Tuning a nanobody against a Microbulbifer DUF2383 protein

The target was a DUF2383 domain-containing protein from Microbulbifer, and the sequence used may be just one domain of it. The site was mostly helical, mixing hydrophobic side chains with polar and charged ones, and took in a few loop residues.

Target sequence: MKTFKQAHEVLKAAQKFHLDMAGVYQQLLENAQDNRTQLLLKHLHEHELRMANNLKNYGAVAEQKVMQTWLQYTHEESAGELVQKLYLSDKPSIDEINKLGQEVDRYFSELYHAVYGSIESAEVKEVFENLKHIQDKERITLSMATNSLWDM

The binder was a 121-residue nanobody, which began as: QVQLVETGGGLVQPGGSLRLSCAASGFTISSHQMGWARQVPGKGLEWVSYIDIFGLKLYQDSVKGRFTISRDNAKSTVYLQMNSLKPEDTAVYYCATLEYDEETLKPIYSWGQGTQVTVSS

Predicted structure:
């Protein structure tokens, strides 16, 4: 089903979801008992805050007519539906937490790709292309950090 | 603005049950992480349970299986059902919510006034 939203609405919703995930990782971190799980959750928490900051920065510098541009794209799944599908136990394993982080990042990469593919305006395209690039770079950075936890 | 009011505390015998309620106003509870913390006088504050906006529920190990957190969005109320209470559960229980400031990205915690739970024969 096609979605019809202004660019600022898409960015604001994405920022909110990243902040909500930061809260989830923070609460899991406070309950975690082993060092490797704690370090993974700290990396994930910081990652979500960086992504929220990137969205804030693009929102602050983008022209109002770019941010008020109407976008039309296909999106099959809400962020909430994704998280519920990945349901975690009260004591999630390090693998379950890592999978959650990867699936959240994949969700946003797919979202920005779908939005990008529906845009004709070069200025609006550039915003979502940059967001996708930043998201993909951060996924690589996170993967490298979590691999080094296993090499400790 | 943001207000959290706890009720349902009291004196109960070991093995008994209590249901704490947290009435929230000034915000939509379905868009916020909600939780319970407790403090024994002279000791630090510890998290007991939380429920996030997605419905994920977490419990401290010492209460798991005995306590249940739930949320009624229509009544703007969060509950903590406490069963099989032990003297070690004696504490002031606080309802809390967490959100992040969109500008500073710092966490913002809001707390209620607390309600006393005493488990004693």

Every structure and binding outcome here was computed, and none was measured. Numbering runs sequentially along each chain, with no antibody scheme. Replacements were always in the binder, and each round was compared with the parent sequence, meaning the best design up to that point.

Round 1 tried L58E in CDR2. The starting design had no reliable pose, so L58 had no known partners. The variant ranked worse. It could not be placed with confidence either, leaving no contacts to explain the result.

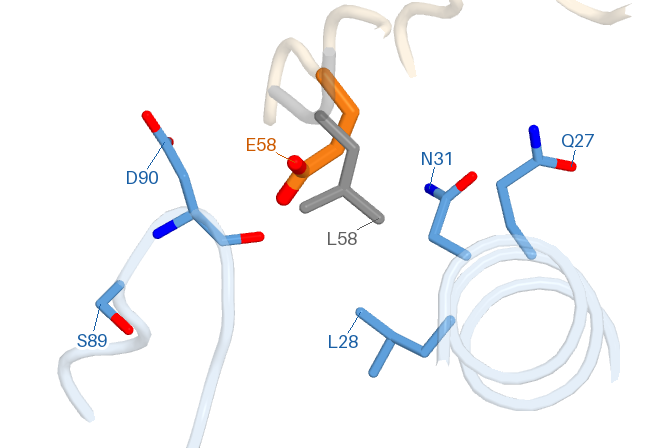
L58E near target Q27, L28, N31, S89 and D90, with the old side chain in gray, the new one in orange and target residues in blue. Throughout, dashed lines are the polar contacts of just the one model drawn; the text counts only contacts that most of the models share.

Round 2 reversed a charge in CDR3 with E103R, where the glutamate's contacts were likewise unknown. The predicted effect was negative, and the binding mode stayed unresolved.

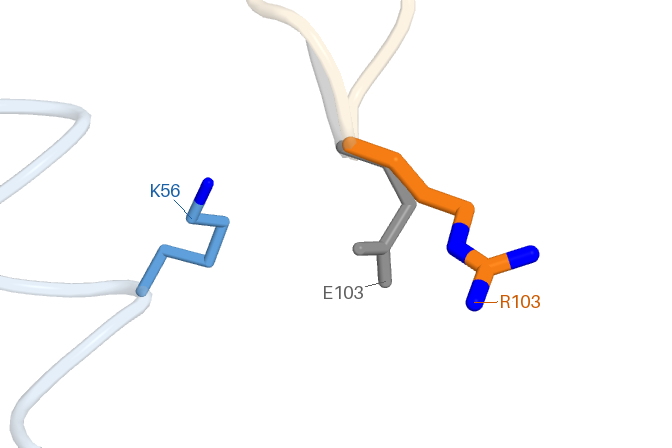
E103R beside target K56.

In round 3, Y50R exchanged a CDR2 tyrosine with no established contacts for a long, positively charged side chain. Predicted binding was reduced, again without a trustworthy pose to interpret.

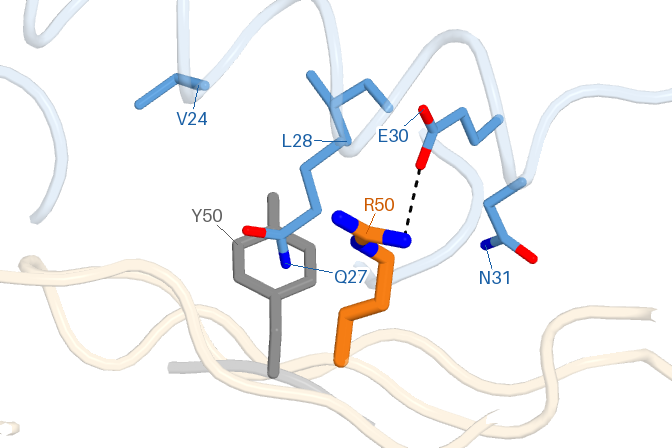
Y50R with target V24, Q27, L28, E30 and N31.

Round 4 tested F54S, trading a CDR2 aromatic ring of unknown placement for a small polar group. This was predicted to be harmful. The pose remained uncertain, so the starting design stayed the parent sequence.

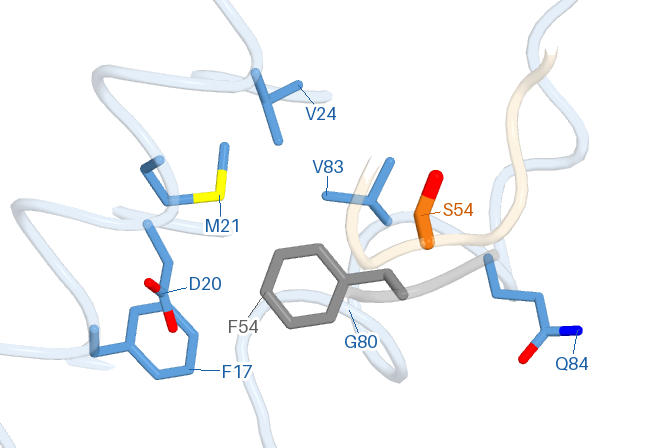
F54S among target F17, D20, M21, V24, G80, V83 and Q84.

Round 5 combined I53V+L58T+E102Q, none of whose original residues had dependable contacts. The variant ranked better and became the parent sequence, now with a well-defined pose. Binder V53 lay against target D20, and binder T58 against target N31 and D90. Binder Q102 touched target Q15 and L19, hydrogen bonding to Q15 through both side chain and backbone, and also to the backbone of target K12. No replacement was tested alone, so the credit belonged to the set.

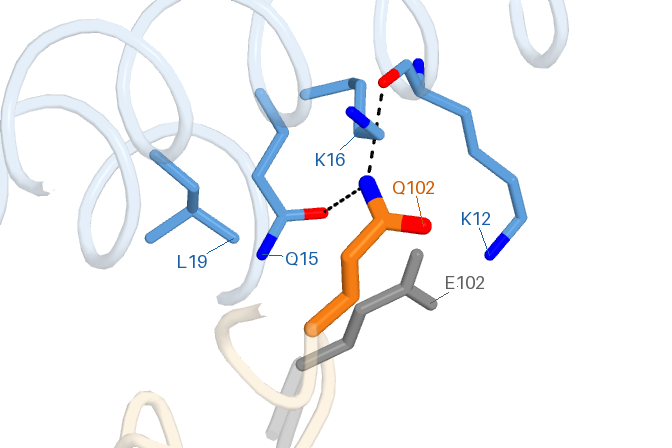
E102Q with target K12, Q15, K16 and L19.

Round 6 made F54Y+Y100R+D101E. Binder F54 had nestled among target F17, D20, M21, V24, G80 and V83, with a backbone hydrogen bond to Q84. Binder Y100 had rested on target L19, A22 and L49 and hydrogen bonded to H45, while binder D101 had no consistent partner. Predicted binding was greatly reduced, and the pose became uncertain. Adding a hydroxyl in one largely nonpolar patch and a charge in another could each be costly, but the three changes could not be separated.

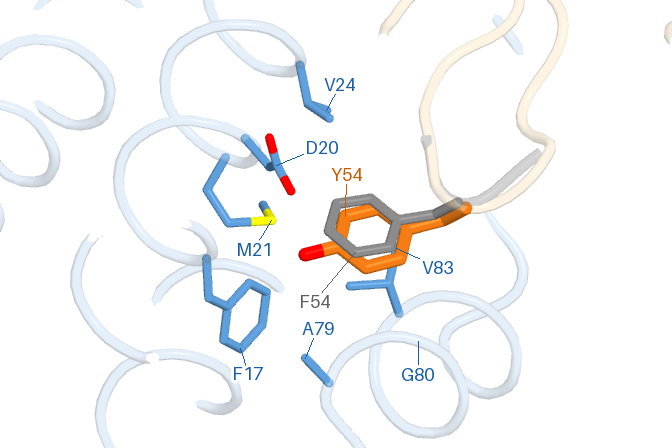
F54Y, laid onto the earlier design's pose, amid target F17, D20, M21, V24, A79, G80 and V83.

Round 7 tried L56E, at a CDR2 leucine that leaned on target L88. The predicted effect was strongly negative, and no convincing pose survived. A carboxylate probably made a poor substitute beside a leucine, where it would shed water without gaining a charged partner.

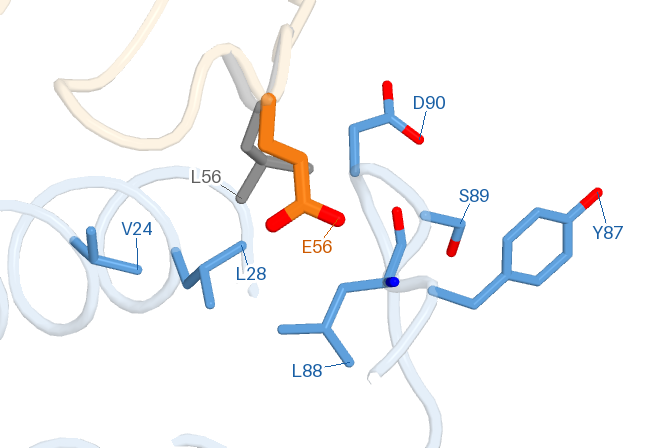
L56E, laid onto the earlier design's pose, near target V24, L28, Y87, L88, S89 and D90.

Round 8 tested Q102L, replacing the glutamine that bonded to target K12 and Q15 and touched L19. Predicted binding was essentially unchanged, and the parent sequence was kept. The leucine only grazed target Q15, L19 and K56, and binder T58 lost contact with target N31. The glutamine's hydrogen bonds apparently added little, perhaps because water could satisfy the same groups.

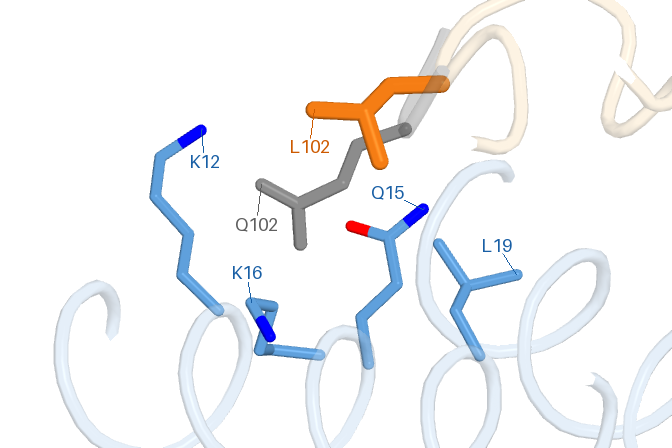
Q102L with target K12, Q15, K16 and L19.

Round 9 made D52N in CDR2, where the aspartate sat against target V24. Predicted binding was improved, and the replacement was carried forward. The asparagine touched target Q27 and hydrogen bonded to it, although binder T58 lost its contact with target N31. A neutral amide can both donate and accept hydrogen bonds, and likely suited this uncharged spot better than a carboxylate.

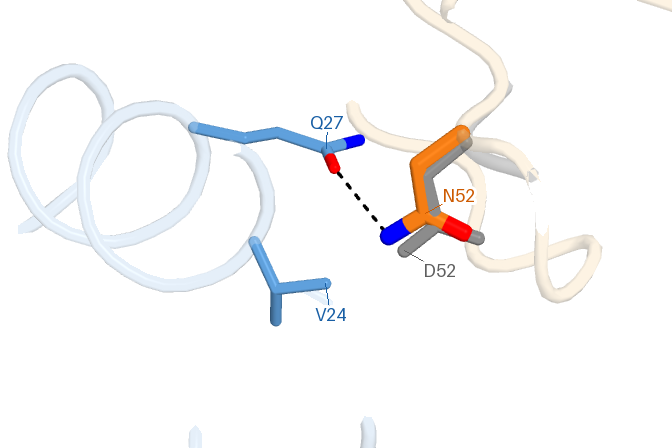
D52N beside target V24 and Q27.

Round 10 combined L56G+T58L+Q102E. In the parent sequence, L56 touched target L28 and L88 and made a backbone hydrogen bond to target Q27. Binder T58 bonded to Q27 and touched target D90, and binder Q102 held its contacts with target K12, Q15 and L19. The combination ranked worse. G56 had no lasting contact, L58 lay against target Q27, L28 and D90 without a hydrogen bond, and E102 traded the glutamine's contacts for a salt bridge with target K12. Binder N52 shifted its packing from target Q27 to V24, and binder K64 reached target D90. The new contacts evidently did not offset the losses, though this round alone could not assign blame.

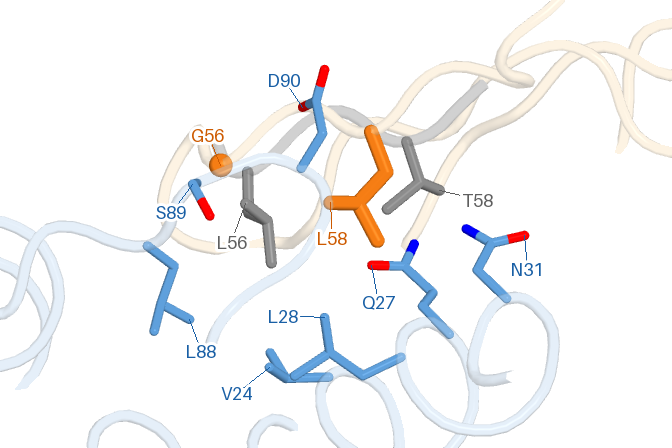
T58L and L56G with target V24, Q27, L28, N31, L88, S89 and D90.

Round 11 took L56G by itself, removing the side chain that met target L28 and L88. It was predicted to be harmful. The glycine merely brushed target Q27 and Y87, while binder N52 picked up target V24. Together with L56E, this suggested that the position needed hydrophobic bulk against the target's leucines.

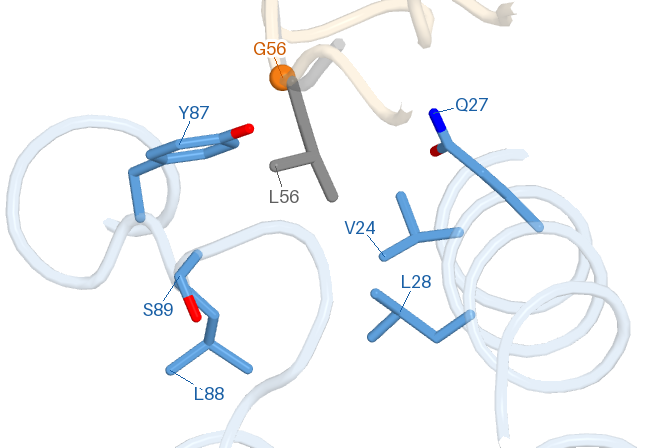
L56G near target V24, Q27, L28, Y87, L88 and S89.

Round 12 tried Y50K. The tyrosine had rested on target Q27 and hydrogen bonded to target E30. Predicted binding was greatly improved, giving a new parent sequence. The lysine kept the Q27 contact and formed a salt bridge with E30. Binder Q33 also gained a hydrogen bond to the backbone of target G23, and binder Y100 closed onto that glycine. Charge pairing and a snugger fit probably both contributed. Arginine had ranked worse here in round 3, but in a design with no settled pose, so either the background or the side chain's shape may have mattered.

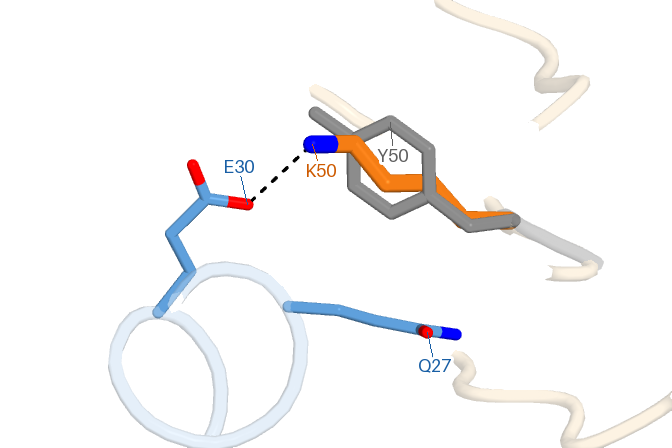
Y50K with target Q27 and E30.

Round 13 tested T58L alone. The threonine at that point hydrogen bonded to target Q27 and touched Q27, N31 and D90. The variant ranked far worse. Leucine touched the same three residues but could not make the hydrogen bond. Binder Q33 and Y100 both lost target G23, and binder D61 lost a hydrogen bond to the target's own Q33. The larger, nonpolar side chain may have nudged the whole binder out of position.

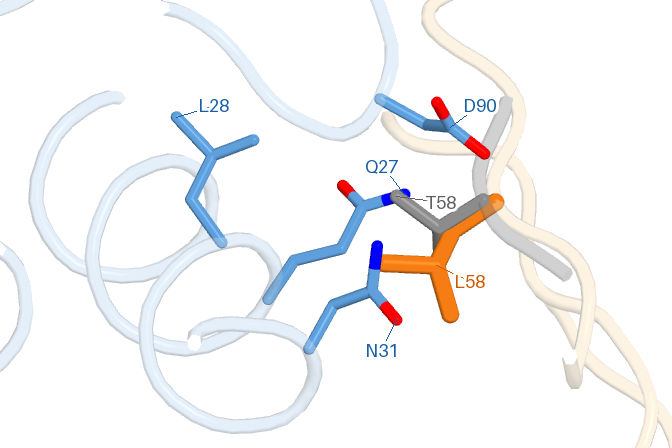
T58L among target Q27, L28, N31 and D90.

Round 14 put T58N in place of the same threonine between target Q27, N31 and D90. The predicted effect was strongly negative. The asparagine touched Q27 and bonded to its backbone, but gave up N31 and D90. Binder Q33 switched from target G23 to Q27, binder K50 stopped packing against Q27, and binder D61 lost its bond to target Q33. Polarity alone seemed insufficient, and threonine's compact, branched shape probably mattered too.

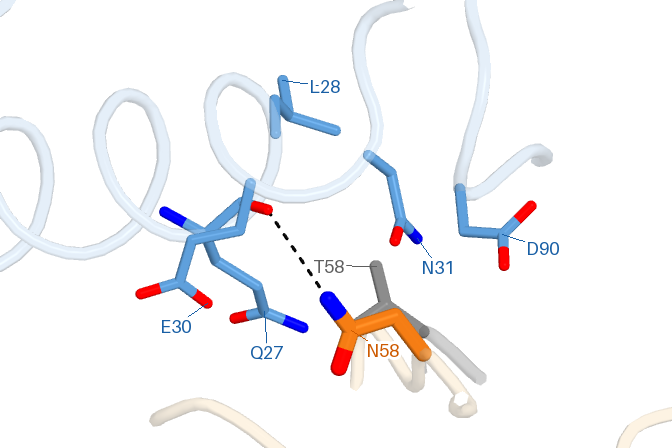
T58N with target Q27, L28, E30, N31 and D90.

Round 15 made Q102H, where the glutamine touched target Q15 and L19 and bonded to Q15 through side chain and backbone. The replacement was predicted to be harmless but brought no clear gain, so it was not kept. Histidine reproduced those contacts, consistent with a tolerant position.

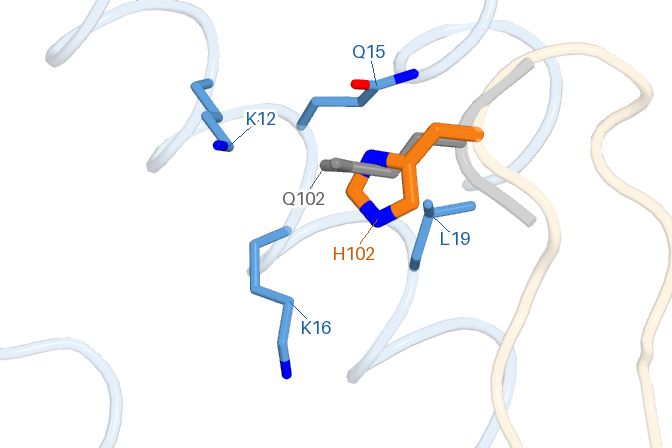
Q102H with target K12, Q15, K16 and L19.

The best design was the one from round 12, carrying Y50K+D52N+I53V+L58T+E102Q. It ranked far better than the start and had a confidently predicted interface.

Its sequence: QVQLVETGGGLVQPGGSLRLSCAASGFTISSHQMGWARQVPGKGLEWVSKINVFGLKTYQDSVKGRFTISRDNAKSTVYLQMNSLKPEDTAVYYCATLEYDQETLKPIYSWGQGTQVTVSS

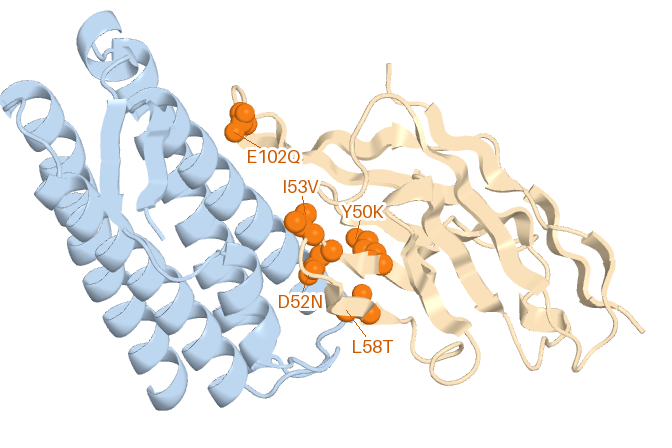
The whole final complex, with the target in pale blue, the binder in pale orange and side chains that differ from the start as orange spheres.

For this target, the predictions favored a hydrophobic core with precisely fitted polar groups beside it. Binder F54 filled the patch around target F17, M21, V24 and V83, and binder Y100 covered target L19, A22, G23 and L49. Both looked worth keeping, although neither was changed alone in a well-posed design. Binder position 56 favored leucine against target L28 and L88.

Around target Q27, the models preferred a neutral amide at binder 52, threonine at 58 and lysine at 50 to pair with target E30. The binder's framework added salt bridges, from D61 to target K91 and from K64 to target D90, that were never tested directly. Binder 102 accepted glutamine, leucine or histidine about equally. The choices predicted to be worth avoiding were glutamate or glycine at 56, leucine or asparagine at 58, aspartate at 52, and changing both aromatic anchors at once.